# Reshaping a nanobody against prefoldin subunit alpha

The target was prefoldin subunit alpha from a Micrarchaeota archaeon, part of a chaperone that captures unfolded proteins. The binding site lay mainly on helices near the two ends of its chain.

Target sequence: MKQEEILAHARMYSQQKQAVEKEVEKLSVSLMELRNSVKTVEELEENAGLVPIGGGAFVHADLHKEKVVIPIGSGYAKEYTPKDADKEISKRIELTENALKKMRGELGKIDEQMARLEKEYRALKKE

Starting nanobody (VHH): DVQLVESGGGLVQPGGSLRLSCAASESSFSGNAMAWYRQGPGEQRELVAVILSLGFTTYADSVKGRFTISRDNAKNMVYLLMSNLRPEDTAVYYCNRPLDGPWGQGTQVTVSS

Backbone model:
Amino acid sequence: MKQEEILAHARMYSQQKQAVEKEVEKLSVSLMELRNSVKTVEELEENAGLVPIGGGAFVHADLHKEKVVIPIGSGYAKEYTPKDADKEISKRIELTENALKKMRGELGKIDEQMARLEKEYRALKKE
Amino acid sequence: DVQLVESGGGLVQPGGSLRLSCAASESSFSGNAMAWYRQGPGEQRELVAVILSLGFTTYADSVKGRFTISRDNAKNMVYLLMSNLRPEDTAVYYCNRPLDGPWGQGTQVTVSS
Repeated sequence: MKQEEILAHARMYSQQKQAVEKEVEKLSVSLMELRNSVKTVEELEENAGLVPIGGGAFVHADLHKEKVVIPIGSGYAKEYTPKDADKEISKRIELTENALKKMRGELGKIDEQMARLEKEYRALKKE
Repeated sequence: DVQLVESGGGLVQPGGSLRLSCAASESSFSGNAMAWYRQGPGEQRELVAVILSLGFTTYADSVKGRFTISRDNAKNMVYLLMSNLRPEDTAVYYCNRPLDGPWGQGTQVTVSS
């Protein structure tokens, strides 16, 4: 394999690694938010609460804990009981954990290919 | 046994589009990154695009924004959608796993000025 080919593959794998790492970051944040949401659902009390508004900030609200509204895609949301909301959010946690596992597996495959490229580069430079 | 069959090449005018297909054996395809390469007349084979098993893509600078690599994991197929073709894109196009051989026969793309 020629040096130019090795460098072209290495450049593309480096770019792909960066893209996969960005997706891992997004999924990790989403997982943290889901775990916080399930804690909130489990800790709901009638007529009192703090509602997150982003950036670590909250507002006081009067809460009606009989129903929890969860987005279900395409701009729609569905009402759940707290028990069913816990179940739904826990399902989403599992799916997100599985996606993270797949992404980290992909990073491992990229690292293996980059290690092969390093070995090929060293073989090219032997005298 | 590795089998890779490229198809979809042809003669097109500058600015035209083509979609290349690559049929791979499951053993070549499953869990592997797939790539398109091209070799122009008197030139070395060059890497054009890579797609990971999970669908992440990367492109050579010369084709970025004009070509799209995709895959269908259920059918063990890889595709290259080429748009806004230029005479410089004239080459035999090959698909393979990155850093692997042997090569298929490829598919000829000719962009006539």

All structures and binding outcomes here came from prediction, not measurement. Residues are numbered sequentially along each chain, without an antibody numbering scheme.

## CDR2 and CDR3 across the helices

The first mutant was L52S+T58N+L99P. In CDR2, L52 had rested against target Q16, E106 and I110, and T58 against M12, Q15 and Q16. In CDR3, L99 had reached target M1, H9, Q113, R116 and L117. Incorporating these substitutions was predicted to reduce affinity.

The nanobody shifted: S52 hydrogen-bonded to target Q16, N58 moved to target A8 and R11, and P99 only grazed target M1. Hydrogen bonds to target H9 and K109 disappeared. Losing both leucines probably removed useful nonpolar packing.

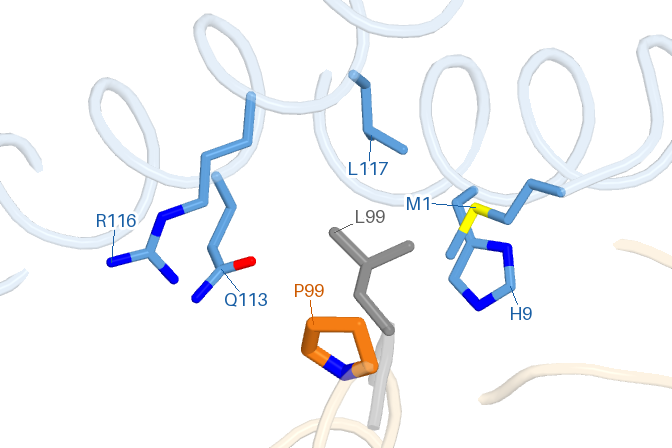
L99P is shown near target H9, R116 and L117, with the old side chain gray, the new one orange and target residues blue. Each close-up shows one of several predicted models, with close polar atoms joined by dashes; the text goes by what most predictions agree on, which may be fewer bonds.

S53D replaced a serine that hydrogen-bonded to target E106. Relative to the starting design, it seemed in the model to favor complex formation, and this mutant became the current lead. D53 bonded to target E106 through its backbone while bringing two negative charges close together, so these contacts did not explain the gain.

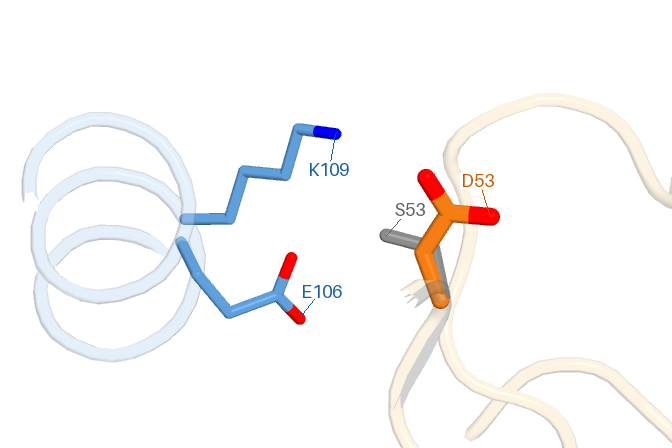
S53D is shown with target E106 and K109.

L52V+D53Y+L99V changed that aspartate and both leucines that bridged the target helices. Introduced into the current lead, it gave a severely compromised predicted affinity. No reliable pose emerged. The shorter valines may have failed to span the helices, although the tyrosine could also have been responsible.

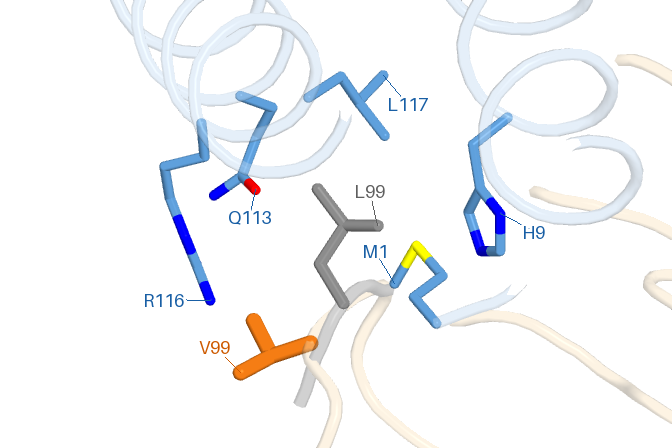
L99V is overlaid on the earlier pose beside target H9, R116 and L117.

V50D+D53G+Y59F altered the aspartate, a valine lying against target M12 and Q16, and a tyrosine skimming target R11 and M12. It was predicted to be highly detrimental to binding. The nanobody could not be placed with confidence, perhaps because burying a charge against methionine was costly or because glycine loosened the loop.

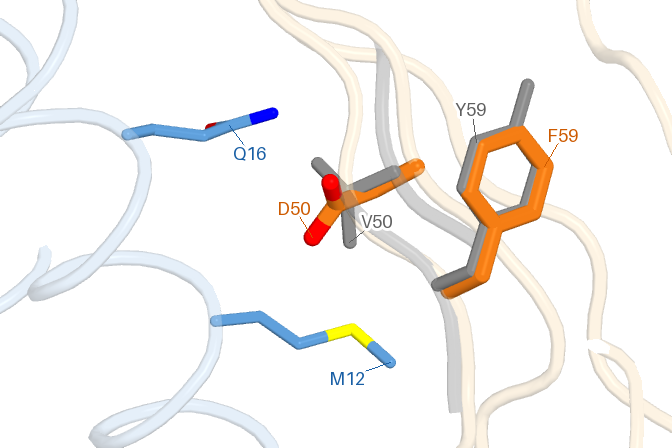
V50D+Y59F is overlaid on the earlier pose beside target M12 and Q16.

D53R reversed the charge next to target E106. Swapped into the current lead, it greatly impaired modelled binding. R53 did form a salt bridge with target E106, but one between binder D61 and target R11 was lost. The nearby target lysines K102 and K109 may have made this spot less welcoming to a positive charge than E106 alone suggested.

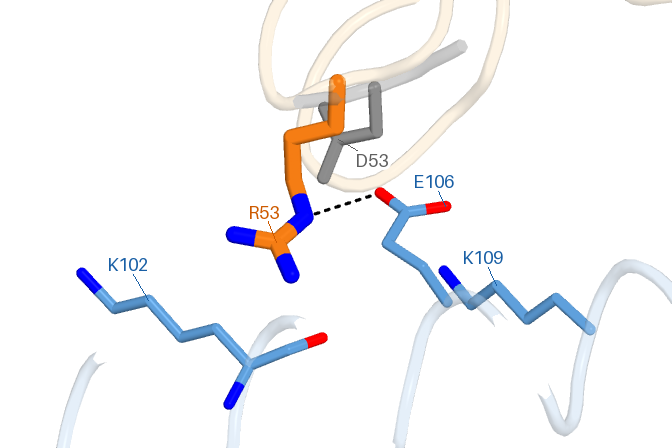
D53R is shown among target K102, E106 and K109.

## Around target M12, Y13 and Q16

V50Y+T58S changed two residues that each touched target M12 and hydrogen-bonded to Q16, the valine through its backbone. With the pair in place, predicted binding fell sharply. No dependable pose was found; a tyrosine ring may have been too large for the space valine had filled.

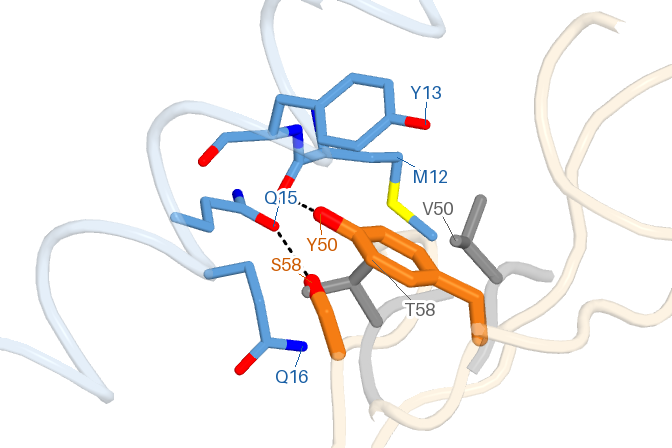
V50Y+T58S is shown with target M12, Y13, Q15 and Q16.

Next came G31S+T57A+T58A. G31 in CDR1 had made a backbone hydrogen bond to target K109, T57 had brushed target Q16, and T58 had hydrogen-bonded to that glutamine. Incorporating the trio was predicted to boost affinity, and it joined S53D in the current lead.

S31 kept the backbone bond, while A58 lost its hydrogen bond but stayed against target M12 and Q16. Binder L47 gained contact with target A8, and binder L54 a backbone bond to target E106. Smaller side chains may have let CDR2 settle closer, though no substitution could be credited individually.

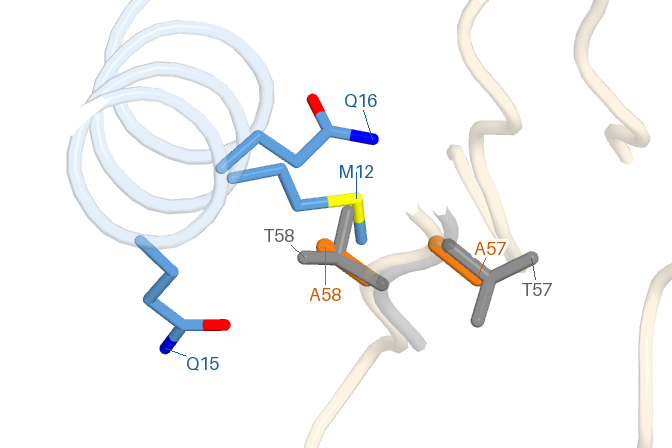
T57A+T58A is shown with target M12, Q15 and Q16.

P98I replaced a CDR3 proline in light contact with target H9 and Y13. Relative to the current lead, it seemed in the model to strongly disfavor complex formation. I98 leaned on target Y13, but binder L99 lost its backbone bond to target R116, and binder D53 lost a salt bridge to target K109. The proline's rigidity had probably helped position its neighbor.

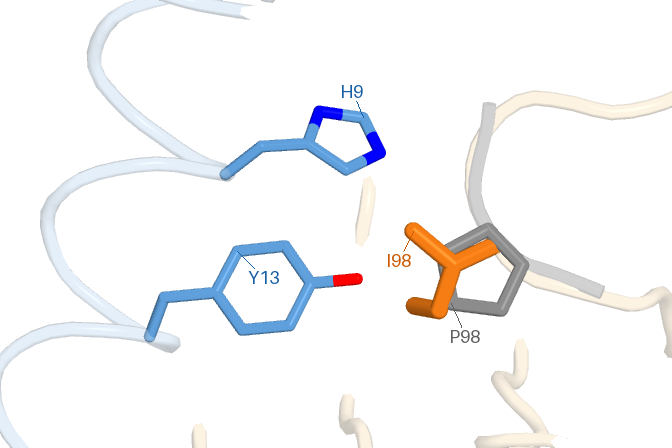
P98I is shown with target H9 and Y13.

L52P+L99A replaced the leucines that reached target I110 and L117, respectively. Introduced into the binder, it left computed affinity badly compromised. There was no trustworthy pose to inspect. Proline may have distorted CDR2, while alanine offered little of leucine's nonpolar surface.

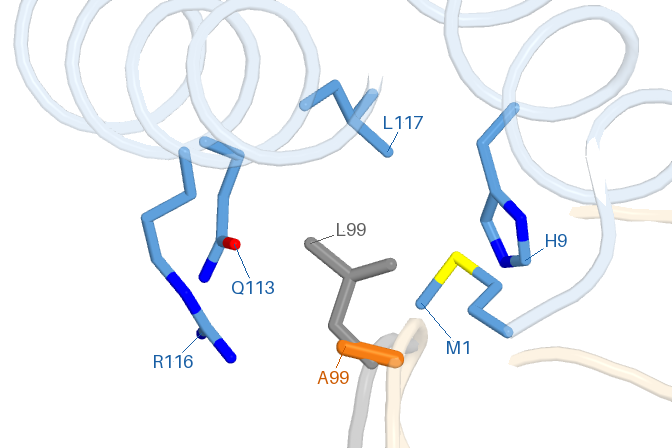
L99A is overlaid on the earlier pose beside target H9, R116 and L117.

V50T+Y59V changed the valine that met target M12 and Q16, and the tyrosine at the fringe of M12. Applied to the current lead, it was predicted to be beneficial for binding, and both substitutions were carried forward.

T50 preserved the valine's contacts and added a hydrogen bond to target Q16. Threonine resembles valine in shape but carries a hydroxyl, which plausibly suited a spot between methionine and glutamine. V59 remained peripheral, though its contribution was not tested separately.

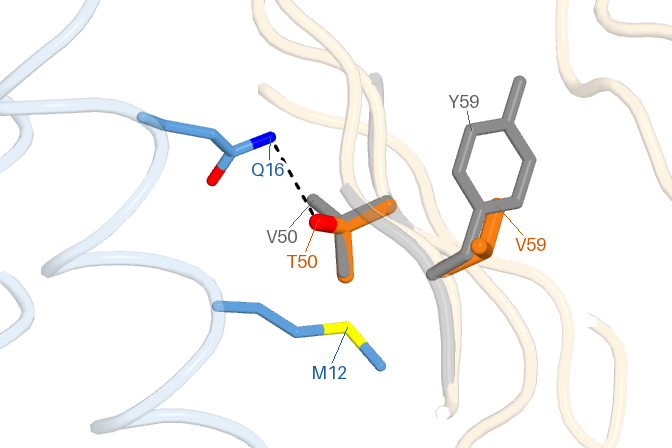
V50T+Y59V is shown with target M12 and Q16.

## The CDR2 tip and its charged surroundings

D53E lengthened the acidic residue whose backbone bonded to target E106. Swapped in, it did not appreciably alter predicted binding, so D53 stayed. E53 kept that bond and formed a salt bridge with target K109, yet remained near the negative E106. Either acid apparently suited this mixed-charge patch.

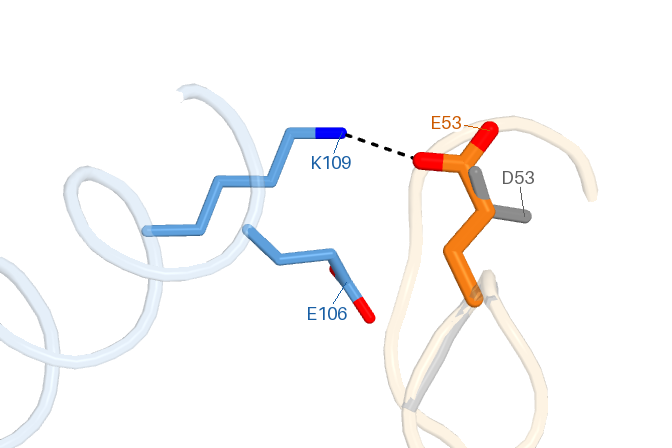
D53E is shown with target E106 and K109.

In I51V+F56L, the original isoleucine had scarcely met target Q16, whereas the phenylalanine had covered target A19, V20, E23 and M103. With both substitutions in place, computed binding fell. L56 contacted only target Q16, binder T50 lost its backbone bond to that residue, and binder L52 slipped off target E106. Leucine probably could not cover the largely nonpolar patch as the ring had.

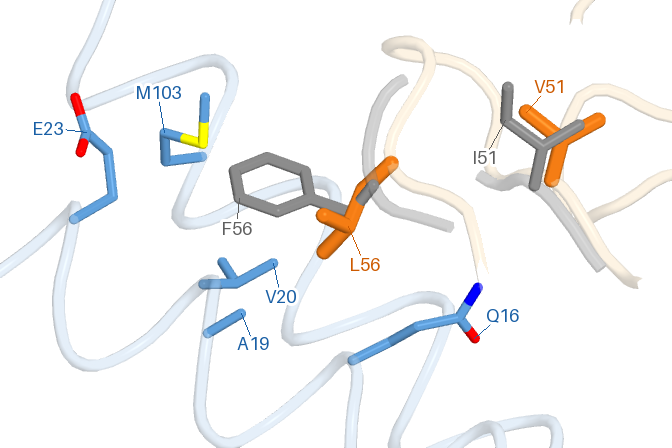
I51V+F56L is shown with target Q16, A19, V20, E23 and M103.

L54R+A57L replaced a leucine lying along target K102, M103 and E106, and an alanine at the edge of target Q16. Incorporating the pair was predicted to reduce affinity. R54 kept the leucine's contacts but brought positive charge near target K102, a likely penalty, while L57 gained nothing. Again, binder T50 lost its backbone bond and L52 its contact with target E106.

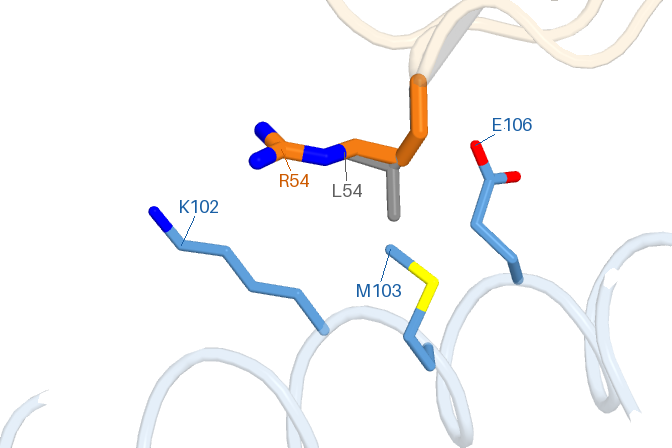
L54R is shown with target K102, M103 and E106.

## Between the helices, and beside CDR1

S31D+L52E+P98Y involved all three loops. S31 had bonded to target K109, L52 had nestled among target Y13, Q16, E106 and I110, and P98 had touched target H9. Relative to the current lead, the mutant was predicted to strongly disfavor complex formation. Its placement was uncertain, but a glutamate buried beside target E106 and I110 was a plausible cause, as was losing the proline.

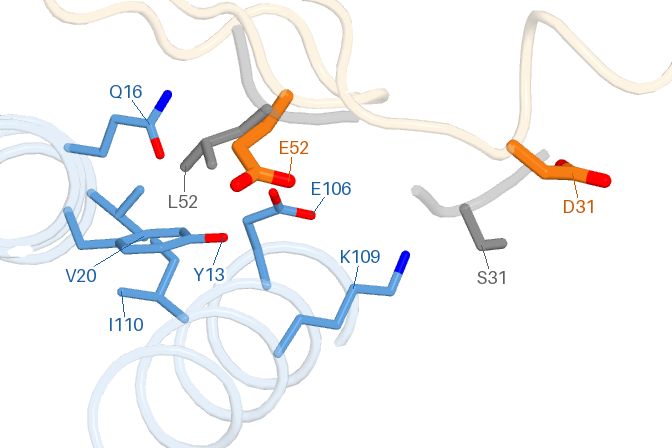
S31D+L52E is shown with target Y13, E106, K109 and I110.

L52A+L54T shortened the two leucines flanking target E106. Introduced together, they gave a greatly compromised predicted affinity. The model offered no convincing arrangement, possibly because too little nonpolar surface remained to cover target M103 and I110.

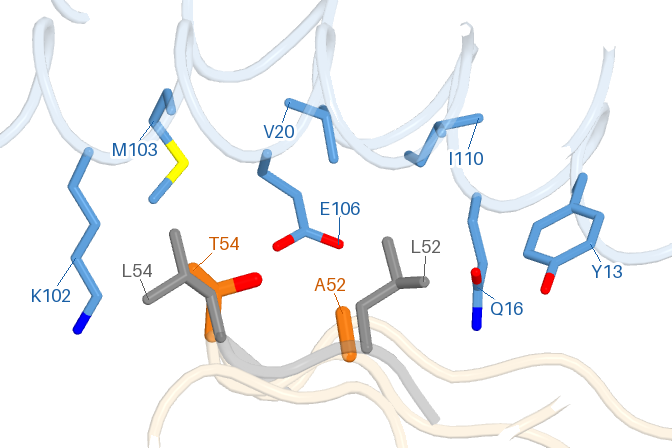
L52A+L54T is shown with target Y13, M103, E106 and I110.

S31T+L52Y enlarged the serine beside target K109 and the leucine between target Y13 and I110. It was predicted to be very detrimental to binding. No reliable complex emerged, and the tyrosine may have been too bulky to fit between the helices.

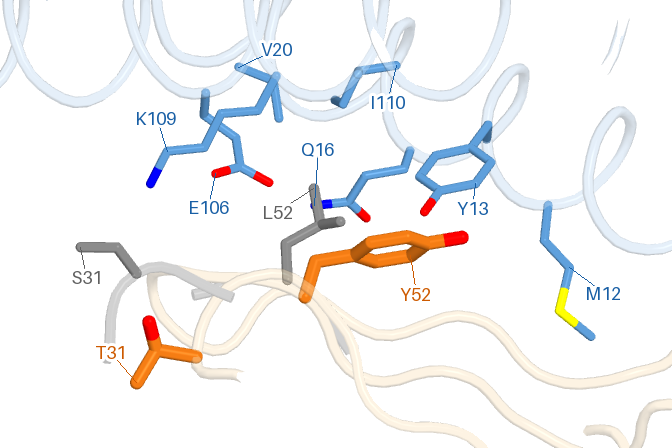
S31T+L52Y is shown with target Y13, Q16, K109 and I110.

## The whole interface

The best design carried G31S+V50T+S53D+T57A+T58A+Y59V. Its predicted binding was far better than that of the starting nanobody, and its interface was modelled with confidence.

Final sequence: DVQLVESGGGLVQPGGSLRLSCAASESSFSSNAMAWYRQGPGEQRELVATILDLGFAAVADSVKGRFTISRDNAKNMVYLLMSNLRPEDTAVYYCNRPLDGPWGQGTQVTVSS

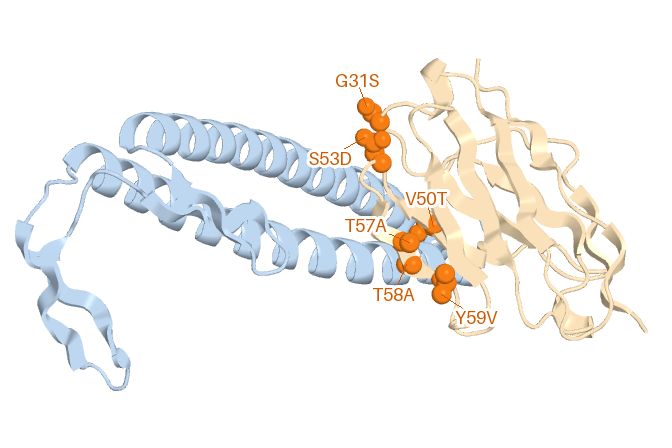
The final complex is shown with the target pale blue, the binder pale orange and the changed side chains as orange spheres.

The predictions favored keeping the binder's hydrophobic anchors: leucines at 52, 54 and 99, and an aromatic ring at 56. Every mutant that altered one fared worse, although none was changed alone. Proline was preferred to isoleucine at 98, and framework Y37 and L47 supplied further contact around target H9.

Near target M12 and Q16, the predictions favored compact binder residues, with threonine at 50 and alanine at 58. At binder position 53 they favored an acid, despite the neighboring target E106. They disfavored arginine at 53, along with combinations that put arginine at 54, charge or bulk at 50 or 52, or smaller side chains in place of the anchors.